The starting design was a 63-residue, three-helix minibinder aimed at a deazaflavin-dependent oxidoreductase of the nitroreductase family, from Nocardiaceae.

Target: MHPISKAALMFRNRAAVALYRRSNGRLGGRSVGLPVLLLTVPGRKTGLSRTTPVIYLEHGSSYVVVGSAFGAKTDPDWVKNLVVAKSAVIRVGDREWEVSARIAVDEERDRLWHEVVMPALPVIAKHEEKSGRMFALGVLVRL

Starting binder: MKLTLEEFARRLEKIIDADESDDSEFKSERELADQLIELLLEFIESNPGVNIDELIDEFFGVI

Computed backbone of the complex, before any changes:
């Protein structure tokens, strides 16, 4: 079986990003049948940008991304960093865009979860339940 | 000889471990990608019919 430690997980991100960029998303551009984008956000503490592959769902003119972090007990760093930066760069395949970014709250979060996320990936509800937290939803709009 | 999934995983871990070194002369992202792609192509050649998307998702999945 393949090791999935926290250190190996961070390293898998670098490898996944490398494959994605080199292949313009032909490798690593899908996960569990859903499309993947590369999300680049400046770090809230260091200012240094971090790039993370995340699944996304299109909803209207928005990209909806889920802060599942493999079911971890805490939100992934990019969620916290988006709250501060309110913007990001996304790469979809071979194209990049600047986006405005916000975290959906309250009724908007619940509507996106039930109407967009769960229909596209029903198993995600079990992942959220096991994590003990509500997964944050990022709403990204091209600038 | 045929590259098994077990040997593929071992070699993948070796590539990952080398990239983890805190060496300022460590390979660029492009060099890392080239190493990974070379290994993937070797596995594909040894295992015709493998589902590439499933293989990549097993090791590099994001959910």
């Amino acid at each position: 079986m393949h090791p999935i430690s926290k250190a190996a997980l961070m390293f898998r991100n670098r490898a996944a990003v490398a494959l994605y960029r080199r292949s313009n998303g032909r490798l690593g551009g899908r996960s569990v049948g859903l499309p993947v984008l590369l999300l680049t956000v400046p770090g809230r503490k260091t200012g240094l940008s971090r790039t993370t592959p995340v699944i996304y769902l299109e909803h209207g003119s928005s990209y909806v991304v889920v802060g599942s972090a493999f079911g971890a007990k805490t939100d992934p760093d990019w969620v916290k960093n988006l709250v501060v930066a309110k913007s990001a760069v996304i790469r979809v395949g071979d194209r990049e865009w600047e986006v405005s970014a916000r975290i959906a709250v309250d009724e908007e979060r619940d509507r996106l979860w039930h109407e967009v996320v769960m229909p596209a990936l029903p198993v995600i509800a079990k992942h959220e339940e096991k994590s003990g937290r509500m997964f944050a939803l990022g709403v990204l709009v091209r600038l | 000889m045929k590259l098994t999934l077990e040997e593929f995983a071992r070699r993948l871990e070796k590539i990952i471990d080398a990239d983890e070194s805190d060496d300022s002369e460590f390979k660029s992202e492009r060099e890392l990608a080239d190493q990974l792609i070379e290994l993937l192509l070797e596995f594909i050649e040894s295992n015709p019919g493998v589902n590439i998307d499933e293989l990549i998702d097993e090791f590099f999945g994001v959910i």

The binder's first two helices lay against a target helix running from Phe11 to Arg22, offering nonpolar side chains to its alanines and leucine, and acids to its arginines. The third helix and tail reached the target's loop around Ser31 and strand at Pro53 to Ile55. All structures and binding changes here are a computer model's predictions, not observations. Each design was built on, and compared with, the best so far, called the reference.

## Design 1: Leu40→Ile

Leu40, in the binder's second helix, rested on the target's Leu19. Predicted binding with isoleucine surpassed that of the starting design, making this the reference. Ile40 kept the contact, and the binder's Ile63 picked up the target's Ile55. The differently branched side chain may have fitted better, though the contacts hardly explain the gain.

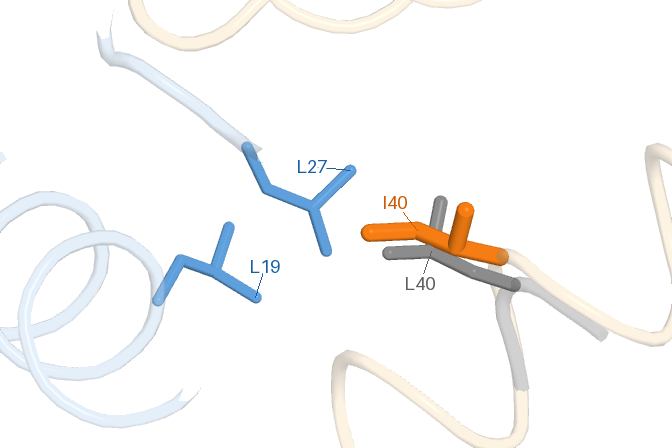
Leu40→Ile beside the target's Leu19 and Leu27, with the old side chain gray, the new one orange and target residues blue. These views use one predicted model apiece and draw its polar contacts as dashes; the text counts only contacts that most of the models share.

## Design 2: Leu32→Asp and Phe59→Leu

Leu32, also in the second helix, lay against the target's Arg14 and Ala18, while the backbone of Phe59, in the third, hydrogen-bonded to Arg12. The swaps appeared to impair predicted binding severely, and no reliable pose emerged. Putting a charge on a nonpolar surface may have been costly, but either swap could be responsible.

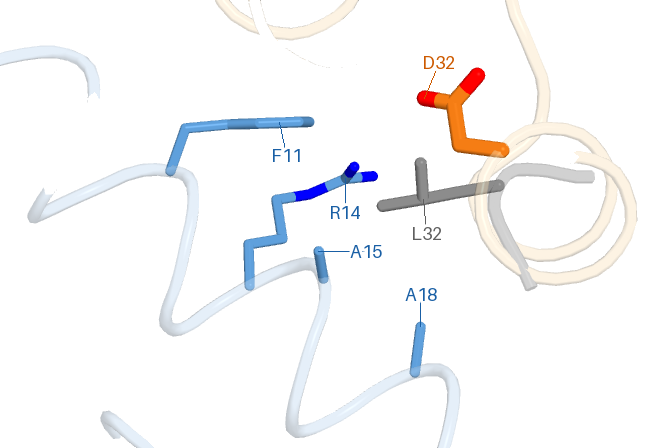
Leu32→Asp, overlaid on the earlier pose, with the target's Phe11, Arg14, Ala15 and Ala18.

## Design 3: Ala33→Leu and Asp57→Glu

Ala33 sat against the target's Ala18 and Arg22. Asp57, in the third helix, hydrogen-bonded to the target's Ser31 and the backbone of Val32. The outcome was a large loss of predicted binding, with placement left uncertain. Both swaps lengthened a side chain, perhaps crowding the target helix or overshooting the hydrogen bonds.

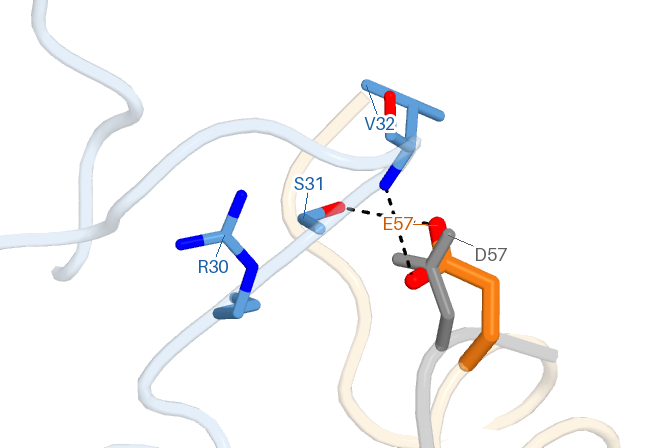
Asp57→Glu near the target's Arg30, Ser31 and Val32.

## Design 4: Ile40→Ala and Ile52→Phe

Ile40 touched the target's Leu19, and Ile52, in the third helix, grazed Leu27. Computed binding trailed the reference badly, and the model could not settle on a pose. Alanine may have left a hollow beside Leu19, or the new ring may have disturbed the binder's own packing.

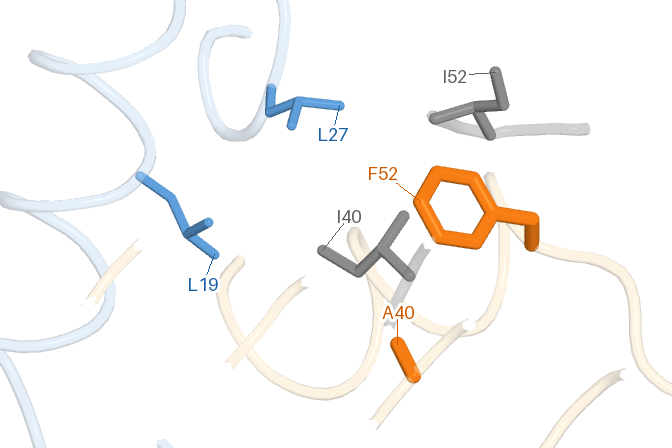
Ile40→Ala and Ile52→Phe with the target's Leu19 and Leu27.

## Design 5: Asp19→Leu and Ile56→Val

Asp19, in the first helix, formed a salt bridge with the target's Arg14, while Ile56, in the third, brushed Leu27 and Gly28. The pair appeared to weaken predicted binding sharply. One swap removed a charge and the other trimmed a nonpolar side chain, but without a trustworthy pose the cause stayed unclear.

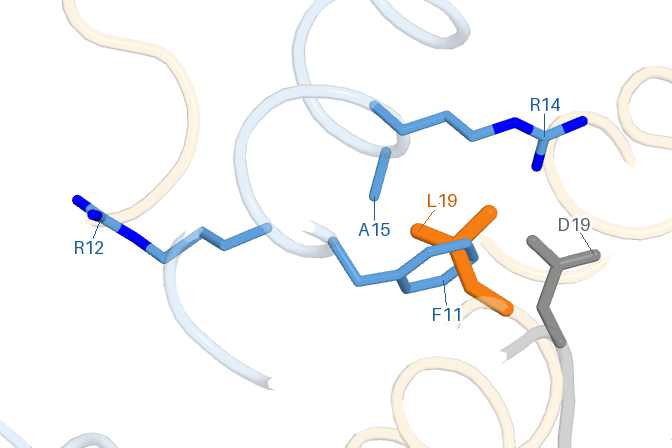
Asp19→Leu, superimposed on the earlier pose, with the target's Phe11, Arg12, Arg14 and Ala15.

## Design 6: Asp19→Ala and Glu29→Asp

Asp19 paired with the target's Arg14. Glu29, in the second helix, paired with Arg21 and touched Ala18. The result was no real change in predicted binding, so the reference stood. Ala19 made a backbone hydrogen bond to Arg14, and the shorter Asp29 switched its salt bridge to that arginine, possibly compensating for the missing acid.

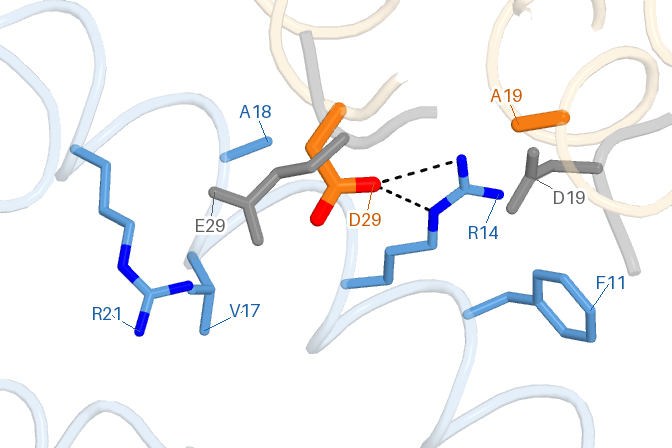
Asp19→Ala and Glu29→Asp with the target's Arg14, Ala18 and Arg21.

## Design 7: Phe59→Trp and Gly61→Ser

Phe59 bonded through its backbone to the target's Arg12, and Gly61, in the tail, lightly touched Arg12, Ser31 and Phe70. Modelled binding fell short of the reference. Trp59 kept the bond and Ser61 made only glancing contacts, while the binder's Ile63 lost the target's Ile55. The tail may have shifted unfavorably.

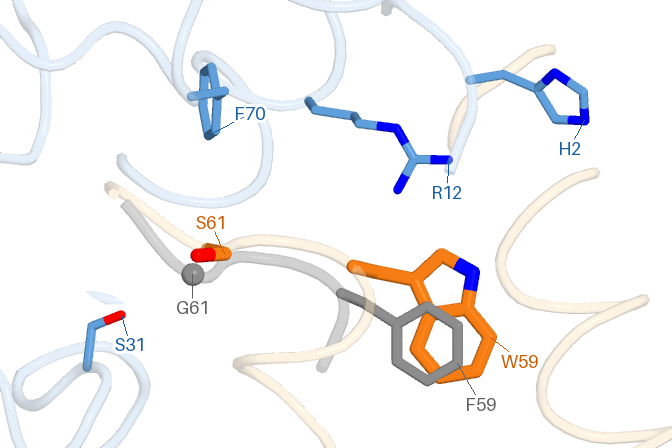
Phe59→Trp and Gly61→Ser near the target's Arg12, Ser31 and Phe70.

## Design 8: Asp34→Leu and Phe60→Met

Asp34, in the second helix, made a salt bridge to the target's Arg22. Phe60, in the tail, covered Ala15, Ala16 and Leu19. These swaps appeared to impair predicted binding. Leu34 could not pair with the arginine, and both Met60 and the binder's Leu36 lost hold of Leu19. Weaker charge pairing and thinner packing were both plausible causes.

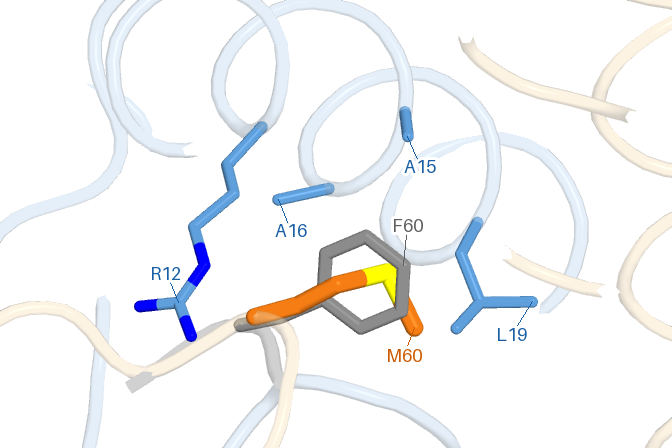
Phe60→Met with the target's Arg12, Ala15, Ala16 and Leu19.

## Design 9: Leu36→Ile and Phe60→Trp

Leu36, in the second helix, shared the target's Ala15 and Leu19 with Phe60, which also touched Ala16. The outcome was a loss of computed binding. Ile36 kept both partners, whereas Trp60 traded Ala15 for Phe11. The larger ring or the earlier branching may have suited this flat patch less well.

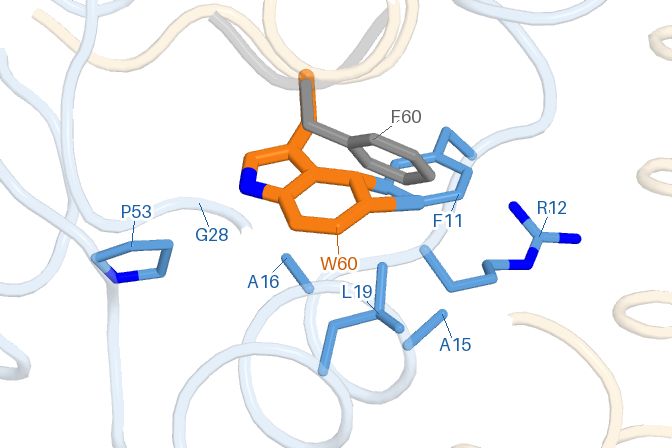
Phe60→Trp among the target's Phe11, Ala15, Ala16 and Leu19.

## Design 10: Asp57→Tyr and Gly61→Ser

Asp57 hydrogen-bonded to the target's Ser31 and Val32, with Gly61 skimming Arg12, Ser31 and Phe70. Predicted binding lagged far behind the reference. Tyr57 bonded instead to the target's Gly28 backbone and spread onto Val36 and Pro53, while the binder's Val62 lost Ser31, Val54 and Ile55. The ring may have displaced the tail, though Ser61 could also have contributed.

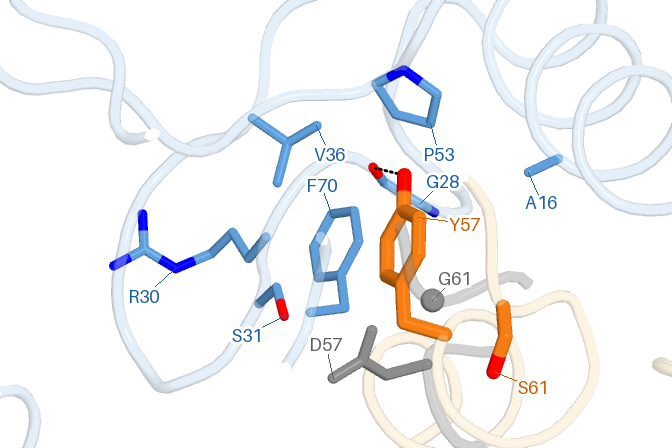
Asp57→Tyr and Gly61→Ser, with the old binder overlaid on the new pose, near the target's Gly28, Ser31, Val36 and Pro53.

## Design 11: Asp19→Glu and Asp34→Trp

These aspartates paired with the target's Arg14 and Arg22, respectively. Replacing them appeared to reduce modelled binding. Glu19 kept its salt bridge and reached the target's Phe11, but Trp34 found no lasting partner. Losing the Arg22 pairing seemed the likelier cost.

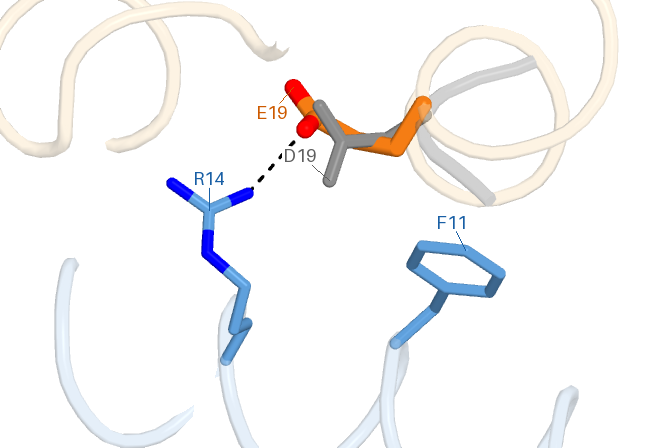
Asp19→Glu beside the target's Phe11 and Arg14.

## Design 12: Leu32→Ala and Leu36→Ile

Leu32 touched the target's Arg14 and Ala18, and Leu36 its Ala15 and Leu19. The result was a steep drop in predicted binding. Ala32 made no steady contact, Ile36 held only Leu19, and the binder's Lys27 lost its backbone bond to Arg14. Alanine was probably too short to fill the space between the helices.

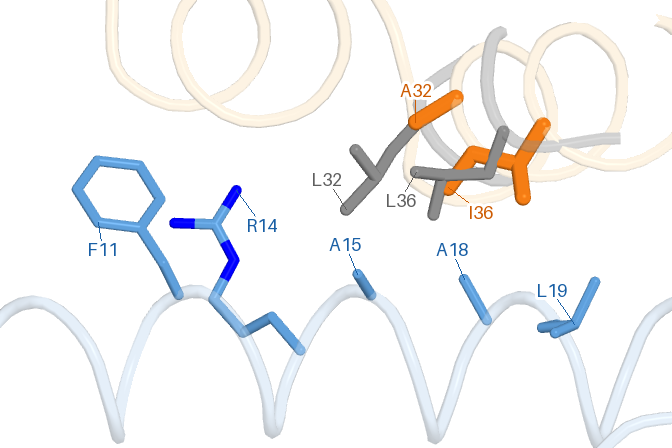
Leu32→Ala and Leu36→Ile facing the target's Arg14, Ala15, Ala18 and Leu19.

## Design 13: Ala33→Gly and Val62→Leu

Ala33 met the target's Ala18 and Arg22. Val62, in the tail, lay on Pro53, Val54 and Ile55, its backbone bonded to Ser31. Computed binding surpassed the reference, and both swaps were carried forward.

Leu62 added packing on the target's Ser31, Val36 and Phe70, and its backbone bond moved to Ser68. Gly33 made only faint contact, but the binder's Ile37, Ile40 and Ile56 gained the target's Ser23, Leu27 and Leu19, respectively. Glycine may have let the helices approach, while leucine filled more of the tail's site.

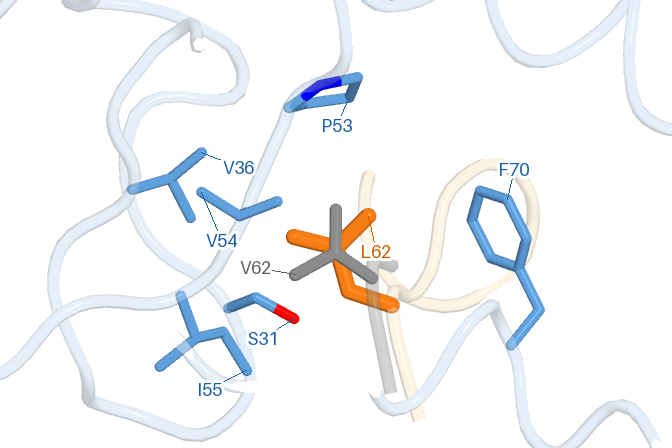
Val62→Leu among the target's Ser31, Val36, Pro53, Val54, Ile55 and Phe70.

## Design 14: Asp23→Pro and Gly61→Pro

Asp23, in the loop after the first helix, had no steady target contact, and Gly61 just brushed the target's Phe70. The prolines appeared to improve predicted binding, and this became the reference. Pro23 stayed clear of the target, while Pro61 settled against Phe70, although the binder's Leu62 and Ile63 shed some contacts. Proline stiffens a backbone and stacks well on aromatic rings, so either effect may have helped.

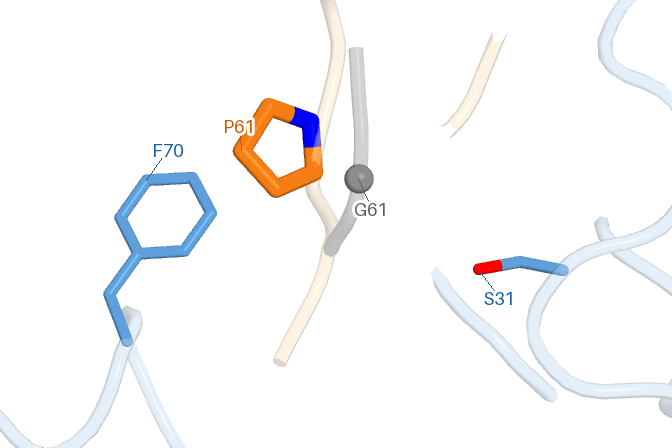
Gly61→Pro near the target's Ser31 and Phe70.

## Design 15: Leu32→Asn and Asp34→Glu

Leu32 now covered the target's Arg14, Ala15 and Ala18, and Asp34 still paired with Arg22. The outcome was a loss of predicted binding. Glu34 preserved the salt bridge, but Asn32 made no stable contact. As with alanine, losing leucine's nonpolar bulk was the likelier explanation.

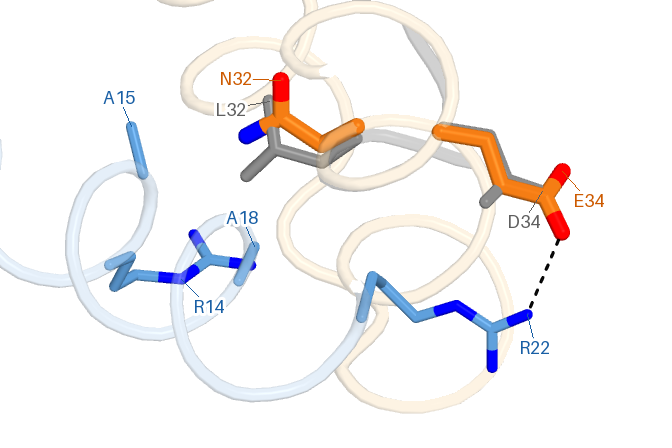
Leu32→Asn and Asp34→Glu with the target's Arg14, Ala15, Ala18 and Arg22.

## Design 16: Ile37→Leu and Ile56→Ser

Ile37, in the second helix, touched the target's Arg22, Ser23 and Leu27, and Ile56 its Leu19, Leu27 and Gly28. Modelled binding fell far below the reference. Leu37 lay on Leu19 and Arg22, and Ser56 hydrogen-bonded to Gly28's backbone. Neither packed against Leu27, and one polar bond probably could not make up for that.

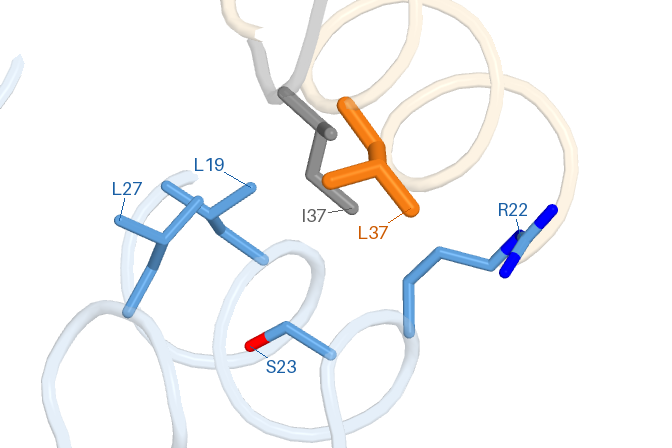
Ile37→Leu with the target's Leu19, Arg22, Ser23 and Leu27.

## The final design

The best overall was design 14, carrying Asp23→Pro, Ala33→Gly, Leu40→Ile, Gly61→Pro and Val62→Leu. Its predicted binding far exceeded the starting design's, and its interface was modelled with confidence.

Final binder: MKLTLEEFARRLEKIIDADESDPSEFKSERELGDQLIELILEFIESNPGVNIDELIDEFFPLI

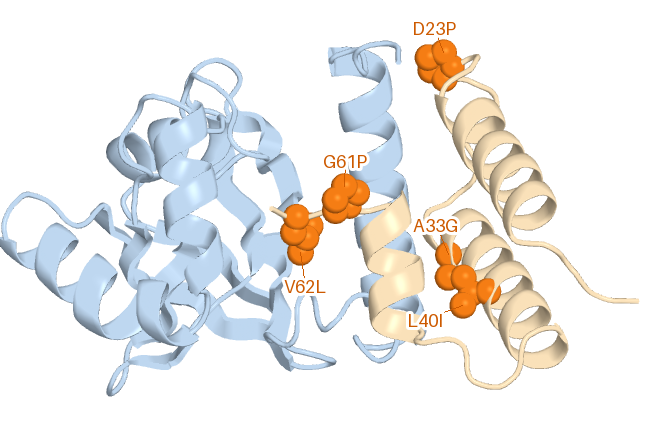
The final complex, with the target pale blue, the binder pale orange and the changed side chains as orange spheres.

## What this target wants

The predictions favored nonpolar cover for the target's Ala15, Ala18, Leu19 and Leu27, supplied by the binder's Leu32, Leu36, Ile37, Ile40, Ile56 and Phe60, with a tiny residue at 33. They favored acids facing the target's Arg14 and Arg22, as at binder positions 19 and 34, and the short Asp57 bonding to the target's Ser31 and Val32. In the tail, they favored Pro61 against the target's Phe70 and Leu62 against its Val36, Pro53 and Ile55.

They argued against shrinking binder positions 32, 40 or 56, putting polar groups at 32 or 56, enlarging 33 or 57, or replacing Phe60. Only Leu40→Ile was tested alone, so the other preferences are inferences from paired swaps.